The target is a gamma-butyrobetaine hydroxylase-like N-terminal domain-containing protein from Pseudomonadota. Its site is made mostly of beta strands, with neighbouring loop residues and a tryptophan from a helix.

Target sequence: MNTPSLTELRLERARRVLVCEFADGQSFELDCEYLRTHSPSAEVRGHGLSEPKLLTGKQQVNIEAIEPIGSYAVALRFDDGHDTGIYAWDFLYRLGRDMETNKRRYRERLAEAGLLEG

The binder is a nanobody (VHH), starting as: QVQLQESGGGLVQAGGSLRLSCAASGYISSDDPMGWYRQAPGKEREFVAAIVGERIRIYADSVKGRFTISRDNAKNTVYLQMNSLKPEDTAVYYCAAKVSEYGPTFDYWGQGTQVTVSS

Predicted starting complex, target first:
């Protein structure tokens, strides 16, 4: 099953979002906390992990730089120093499509760990 | 090996438009990313826009809605249409291309073209 093709990326730093537009007409606004806590980087998704590492304190991170990787992805550099995530177009689409589910699971994990602040 | 030559820079009043061109000599695939960076005096070089393949366009926040990147593969040329120019757009604009499949950075850079926007 193929995901729709990416047509445009726009960085909106004041809102801390990356806007991703796809050929199916969908436009996702992926906030920087969500992108950071769900980064595809090995530092976040480590070997053998079924879920991303549970990262906290990322509510205020922003994207400092965006760099194309070949024809298939972008690297995002965050202002907390994280720059090892390579976000492929299909990964960005899945993040947008699954955003509510992923954010709900993230909040559940914070609560299970006693870290949810409400 | 690739050489990039920018053109189209100059002096323009605020609110005006300019169109930058970047002609590539040597081999560049239509899939190779090409883009524009700019550097104002005393500031770090900053990303402006990139085009990946034929249709994927990436824009920095500072230029959204005002600049449009496009590509003519028959001429191996990338364009930056700059509208509604502001004095803060004053900078040397550099064309860049990524031909290597490794690493996140662009491999080739032009010498730059000056854009000056007067108030």
């Amino acid at each position: 099953m193929n995901t729709p093709s990416l047509t445009e990326l726009r960085l909106e730093r004041a809102r801390r979002v990356l806007v991703c537009e796809f050929a199916d007409g969908q436009s996702f606004e992926l906030d920087c906390e969500y992108l950071r806590t769900h980064s595809p980087s090995a530092e976040v998704r480590g070997h053998g992990l079924s879920e991303p590492k549970l990262l906290t304190g990322k509510q205020q991170v922003n994207i400092e730089a965006i760099e194309p990787i070949g024809s298939y992805a972008v690297a995002l550099r965050f202002d907390d120093g994280h720059d090892t995530g390579i976000y492929a177009w299909d990964f960005l689409y899945r993040l947008g499509r699954d955003m509510e589910t992923n954010k709900r699971r993230y909040r559940e994990r914070l609560a299970e760990a006693g870290l949810l602040e409400g | 090996q690739v050489q990039l030559q920018e053109s189209g820079g100059g002096l323009v009043q605020a609110g005006g438009s300019l169109r930058l061109s970047c002609a590539a000599s040597g081999y560049i695939s239509s899939d190779d990313p090409m883009g524009w960076y700019r550097q104002a005096p005393g500031k770090e070089r900053e990303f402006v826009a990139a085009i990946v393949g034929e249709r994927i366009r990436i824009y920095a926040d500072s230029v959204k809605g005002r600049f449009t990147i496009s590509r003519d593969n028959a001429k191996n040329t990338v364009y930056l249409q700059m509208n509604s120019l502001k004095p803060e757009d004053t900078a040397v604009y550099y064309c860049a291309a990524k031909v290597s499949e490794y690493g996140p950075t662009f491999d080739y850079w032009g010498q730059g073209t000056q854009v000056t926007v007067s108030s």

Numbering is sequential along each chain and follows no antibody scheme. Every structure and binding outcome here is computed, and none was measured.

At the start, the nanobody's CDR2 region pairs backbone to backbone with target Leu9 and Leu11, while residues from all three CDRs gather around target Pro68. Each variant is made from the baseline, the best design so far, and its mutations are kept only if it ranks better.

The first variant is V52L+R55S+R57K+K98R. In CDR2, Val52 rests against target Pro68 and Ser71, Arg55 grazes target Ser5 and Thr7, and Arg57 shares a backbone hydrogen bond with target Leu9. CDR3's Lys98 skims target Pro68 and Gly70. The variant ranks far worse, with no reliable binding pose. Leucine may be too bulky at 52, but any of the four mutations could be responsible.

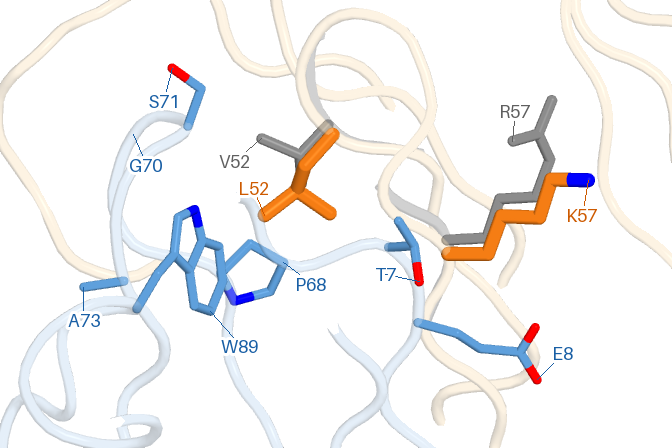
V52L and R57K near target Glu8, Pro68 and Ser71, with old side chains gray, new ones orange and target residues blue. In every panel, a dashed line is a polar contact in that particular model; a bond that most other predictions lack is treated as absent in the text.

I58V shortens a CDR2 side chain that lies against target Leu9 and Ile66. This is predicted to weaken binding, and the pose becomes uncertain. Both side chains are hydrophobic and beta-branched, so isoleucine's extra carbon probably helps fill the space between these target residues.

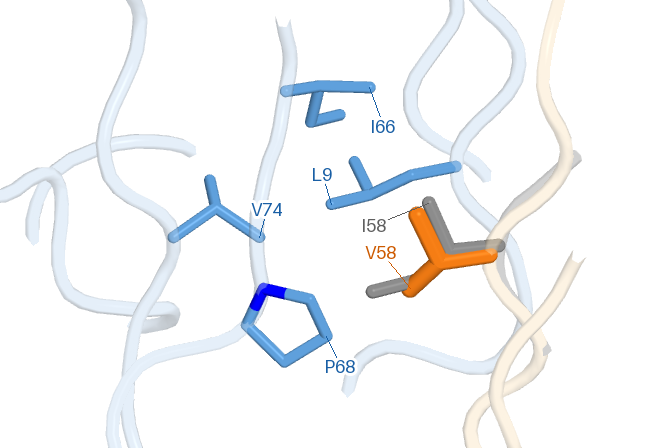
I58V beside target Leu9, Ile66, Pro68 and Val74.

Y59M+G103S changes CDR2's Tyr59, which touches target Glu8 and pairs with the backbone of Leu9 and Leu11, and CDR3's Gly103, which brushes target Ile69. The variant ranks better and becomes the baseline. Met59 keeps the Glu8 and Leu9 contacts, Ser103 has no stable partner, and framework Lys64 shifts its packing from target Glu12 to Arg10. Flexible methionine may fit the strand more easily, but the contacts do not clearly explain the gain.

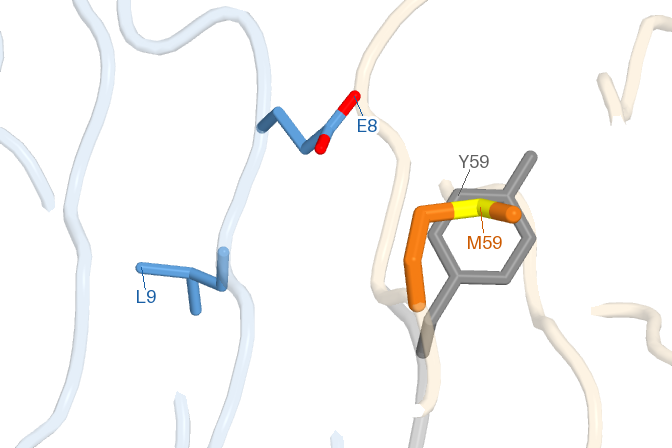
Y59M alongside target Glu8 and Leu9.

P33V replaces the CDR1 proline that sits against target Pro68. The result is a large predicted loss, without a dependable pose. Valine is similar in size, which suggests that proline's ring shape or its restraint on the backbone matters.

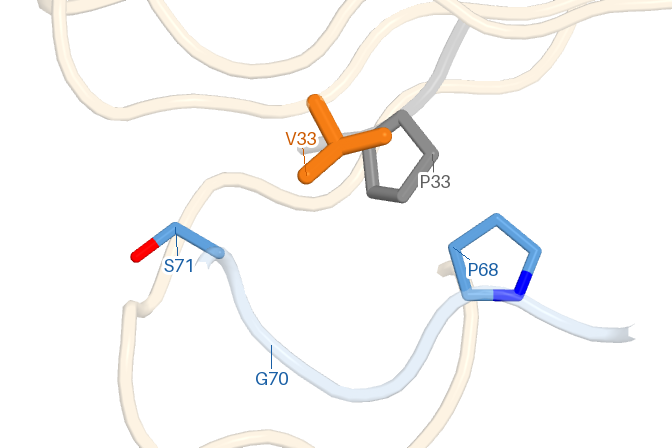
P33V facing target Pro68, Gly70 and Ser71.

P33W+R57H alters the same proline along with Arg57, which now pairs with the backbone of target Thr7 and Leu9 and forms a salt bridge with Glu8. It ranks far worse and cannot be placed reliably. Tryptophan may crowd target Pro68, while the shorter, mostly neutral histidine is a poor salt-bridge partner.

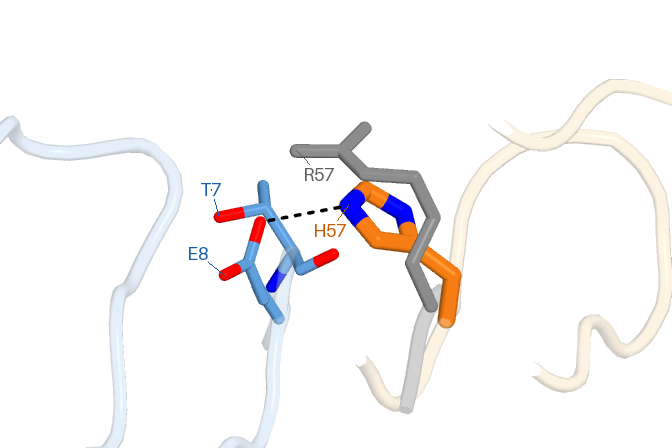
R57H next to target Thr7 and Glu8.

In CDR3, P104R replaces a proline that only grazes target Glu67. It is predicted to strengthen binding and joins the baseline. Arg104 forms a salt bridge with Glu67 and a hydrogen bond to the backbone of target Asp83. Its length and positive charge likely let it use an acidic patch that proline could hardly reach.

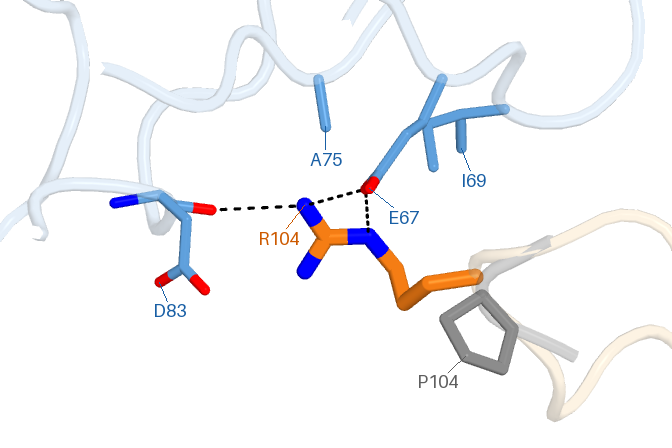
P104R with target Glu67, Ile69 and Asp83.

P33A+V52L+I58V+M59Y changes two residues touching target Pro68, the isoleucine against target Leu9 and Ile66, and the methionine over target Glu8. A large predicted loss follows, with no trustworthy pose. I58V was already unfavorable alone, and the other mutations may disturb the fit further.

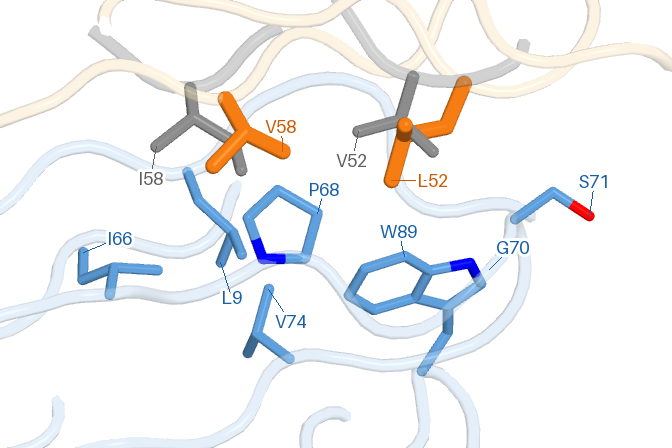
V52L and I58V among target Leu9, Ile66, Pro68 and Ser71.

R57Y+R104Y puts tyrosines in place of the arginines paired with target Glu8 and Glu67. The variant ranks far worse, and its placement is unresolved. Neutral tyrosine can replace neither salt bridge, a plausible cause of the loss.

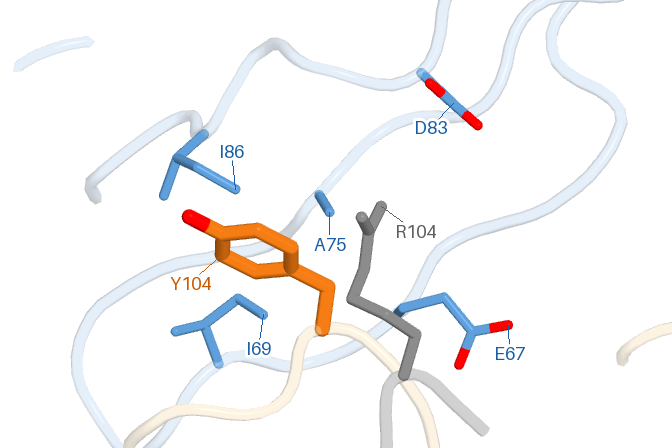
R104Y near target Glu67, Ile69, Asp83 and Ile86.

D31W+T105I acts at the rim, where CDR1's Asp31 skims target Gly70 and CDR3's Thr105 skims target Glu67. Binding is predicted to weaken. Trp31 merely brushes target Ser71 and Ile105 finds no lasting contact, although binder Lys98 gains a hydrogen bond to the backbone of target Pro68. The added hydrophobic surface seems to find little to cover.

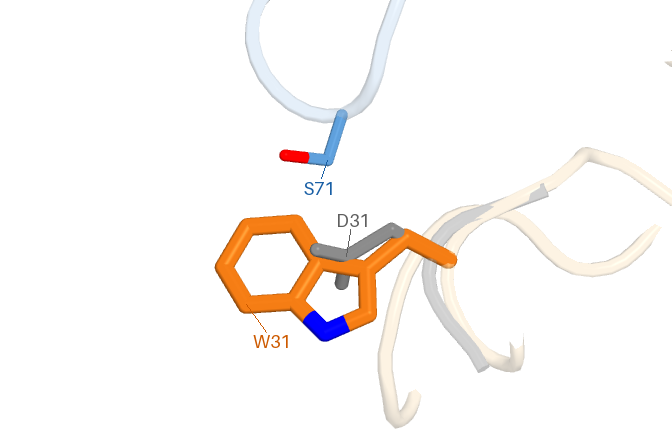
D31W beside target Ser71.

R57K+M59Y changes both CDR2 residues that lie over target Glu8. It ranks far worse. Backbone pairing persists and even extends to target Leu11, but Lys57 loses both the packing and the salt bridge with Glu8. Positive charge alone may not substitute for arginine's broad guanidinium group, though the return of Tyr59 may also contribute.

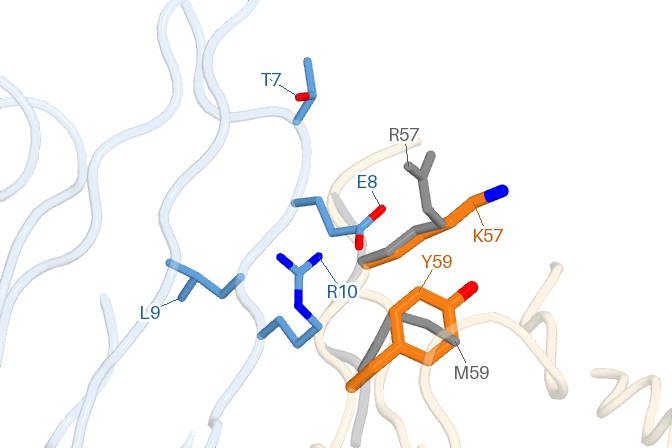
M59Y and R57K along target Thr7, Glu8, Leu9 and Arg10.

V52N+I56K+R57Y+F106V replaces Val52 and CDR3's Phe106, both against target Pro68, along with CDR2's Ile56, against target Leu6 and Trp89, and the salt-bridging Arg57. The predicted loss is large, and no convincing pose emerges. Giving up hydrophobic packing and a charge pair together probably removes too much support.

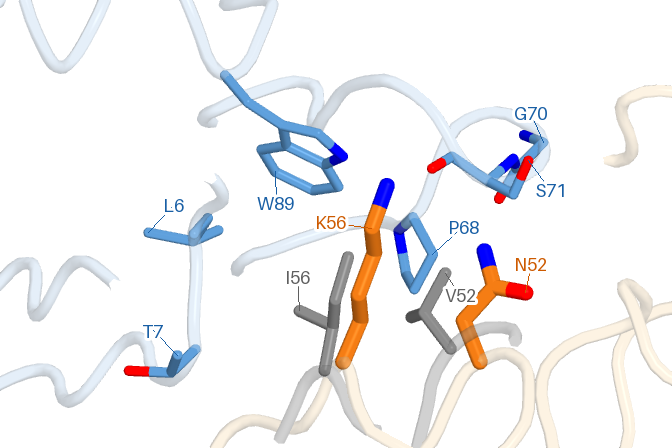
I56K and V52N, overlaid on the baseline's pose, near target Leu6, Pro68 and Trp89.

V52S+R57S+I58V+R104T shortens the side chains that meet target Pro68, Glu8, Ile66 and Glu67, respectively. This variant ranks far worse and has no well-defined pose. The likely cost is both salt bridges plus some nonpolar packing, though their shares cannot be separated.

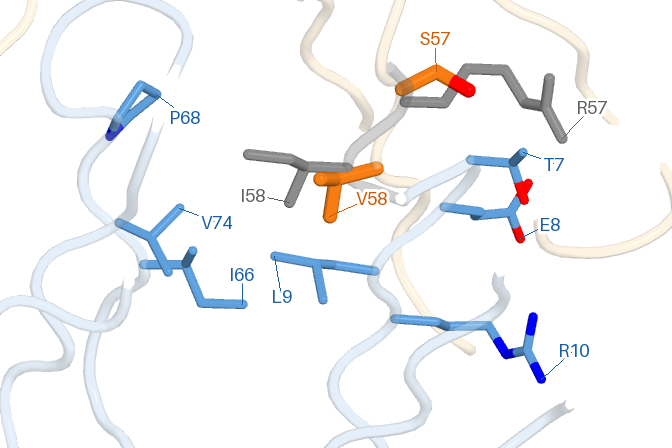
I58V and R57S, overlaid on the baseline's pose, near target Glu8, Leu9 and Ile66.

V52Q+I58V puts a longer, polar residue where valine meets target Pro68 and Ser71, and trims the isoleucine beside target Leu9 and Ile66. Predicted binding weakens sharply, leaving the pose uncertain. I58V alone cost less on an earlier baseline, hinting that glutamine also fits poorly at 52.

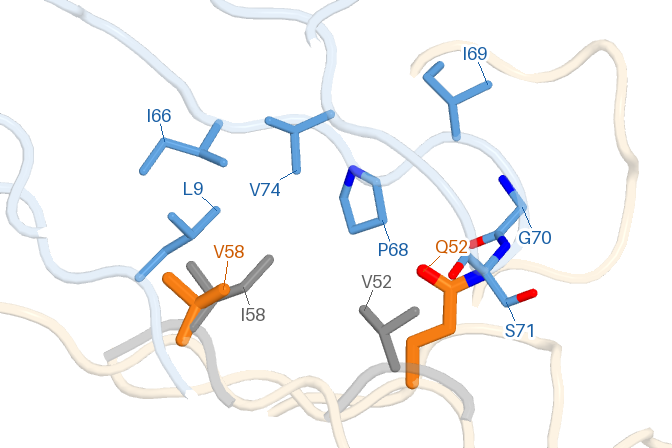
V52Q and I58V, overlaid on the baseline's pose, near target Leu9, Ile66, Pro68 and Ser71.

I56Q+S100D changes the isoleucine against target Leu6 and Trp89, and a CDR3 serine with no regular target contact. The pair brings a predicted gain and is carried forward. Gln56 keeps both packing partners and adds a hydrogen bond to the Leu6 backbone, while binder Val52 now reaches Trp89. That bond may explain the gain, but Asp100, which makes no stable contact, could act indirectly.

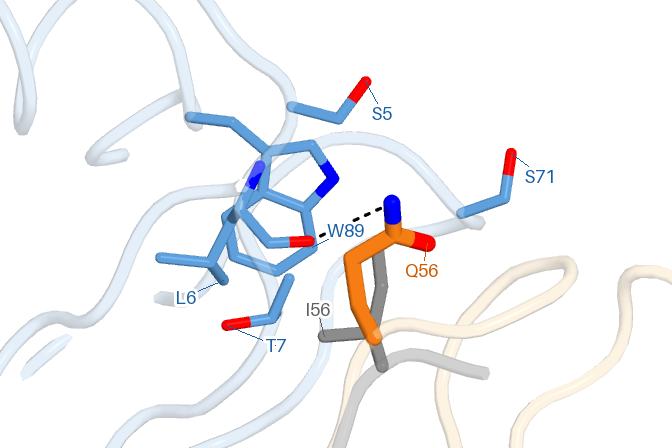
I56Q with target Leu6, Thr7 and Trp89.

K98F+F106W enlarges two CDR3 residues that both now rest on target Pro68. It ranks far worse. Phe98 spreads over target Pro68, Ile69 and Gly70, and Trp106 hydrogen-bonds to target Glu67, but binder Pro33, Val52 and Gln56 lose their contacts with target Pro68, Ser71 and Trp89, respectively. The larger rings may gain their contacts by displacing the other loops.

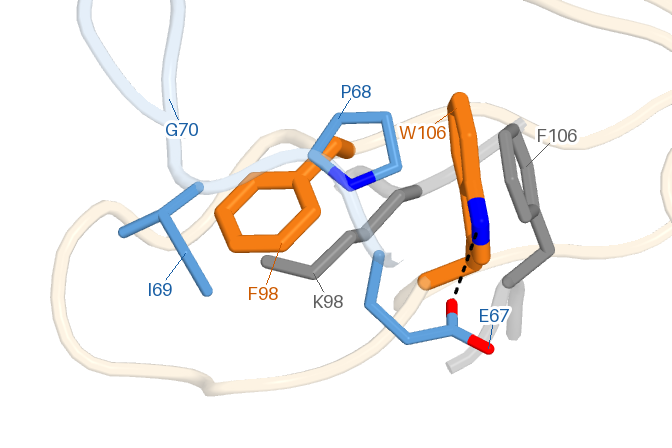
K98F and F106W around target Glu67, Pro68, Ile69 and Gly70.

K98Q exchanges the lysine on target Pro68 for a neutral amide. The outcome is a large predicted loss. Gln98 hydrogen-bonds to the backbone of target Pro68 and Gly70, while binder Val52 slips off target Ser71 and framework Asp61 off target Arg10. These mixed changes do not readily explain so large a drop.

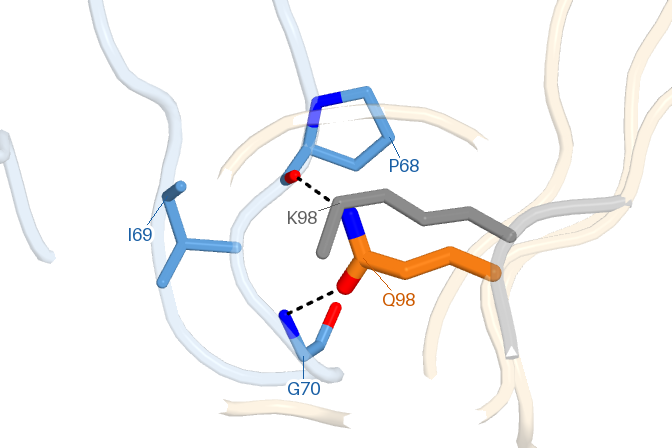
K98Q beside target Pro68, Ile69 and Gly70.

R55D+Q56I+K98Q+F106Y reverses a charge that grazes target Thr7, restores isoleucine against target Leu6 and Trp89, and alters both CDR3 residues on target Pro68. The combination ranks better and becomes the baseline. Asp55 remains peripheral, Ile56 and Tyr106 keep the packing, and Gln98 again bonds to the target backbone. Binder Phe47 and Met59 regain contacts with target Ile66 and Leu11, while Val52 leaves target Pro68 and Trp89. Since K98Q alone was unfavorable, its effect appears to depend on its companions, none of which can be credited individually.

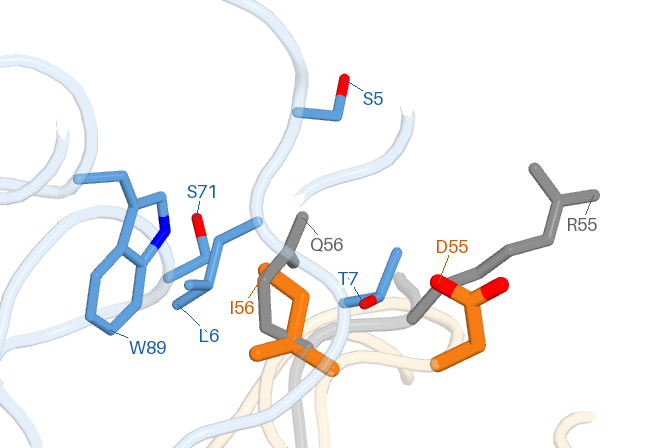
Q56I and R55D near target Leu6, Thr7 and Trp89.

I56N places a short amide where isoleucine meets target Leu6 and Trp89. It is predicted to weaken binding greatly, and no reliable pose remains. Glutamine was accommodated here, so polarity alone is an unlikely cause. Asparagine may lack the reach and nonpolar surface to cover both partners.

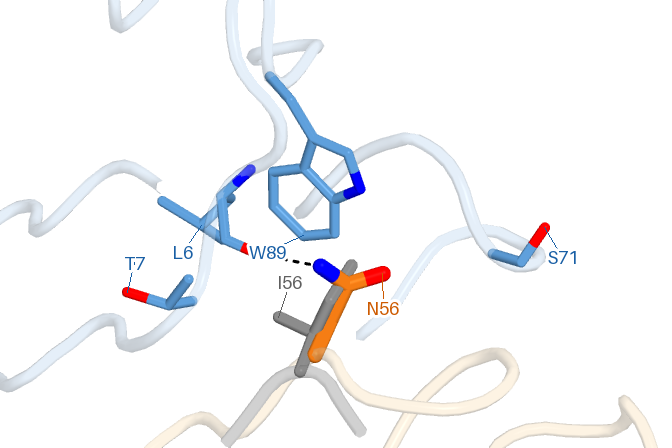
I56N facing target Leu6, Thr7, Ser71 and Trp89.

The best design overall carries R55D+Y59M+K98Q+S100D+G103S+P104R+F106Y. It ranks far better than the start, and its interface is predicted with confidence.

Its sequence is: QVQLQESGGGLVQAGGSLRLSCAASGYISSDDPMGWYRQAPGKEREFVAAIVGEDIRIMADSVKGRFTISRDNAKNTVYLQMNSLKPEDTAVYYCAAQVDEYSRTYDYWGQGTQVTVSS

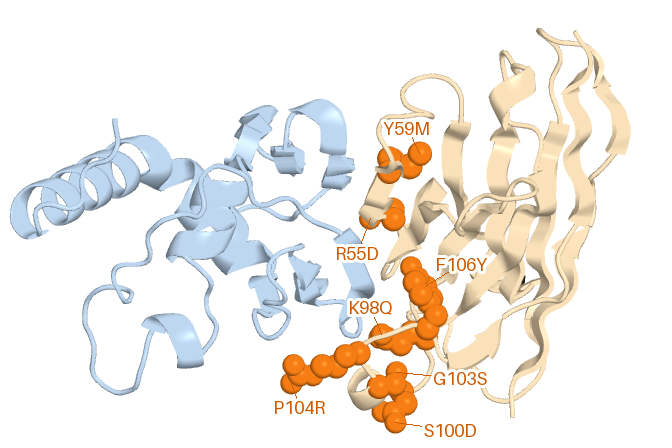
The whole final complex, with the target pale blue, the binder pale orange and side chains that differ from the start as orange spheres.

The predictions favor a binder whose CDR2 region pairs with the target backbone from Thr7 to Leu11. Along that strand, they favor Arg57 for a salt bridge with target Glu8, Met59 beside it, and Ile58 against target Leu9 and Ile66. Binder position 56 needs enough side chain to cover target Leu6 and Trp89, as isoleucine or glutamine does.

Around target Pro68 to Ser71, the preferred residues are the compact Pro33 and Val52, with phenylalanine or tyrosine at 106. Gln98 can bond to the target backbone there, but was favored only alongside Asp55, Ile56 and Tyr106. Arginine suits position 104, where it first pairs with target Glu67 and, in the best design, lies against target Ile69 and Ile86. In that design, binder Thr105 hydrogen-bonds to Glu67, and binder Glu101 to target Tyr72.

The predictions argue against valine at 33 or 58 and asparagine at 56. With less certainty, because those mutations came in groups, they also disfavor replacing Val52 or Arg57, crowding target Pro68 with larger rings, and adding hydrophobic bulk at the rim.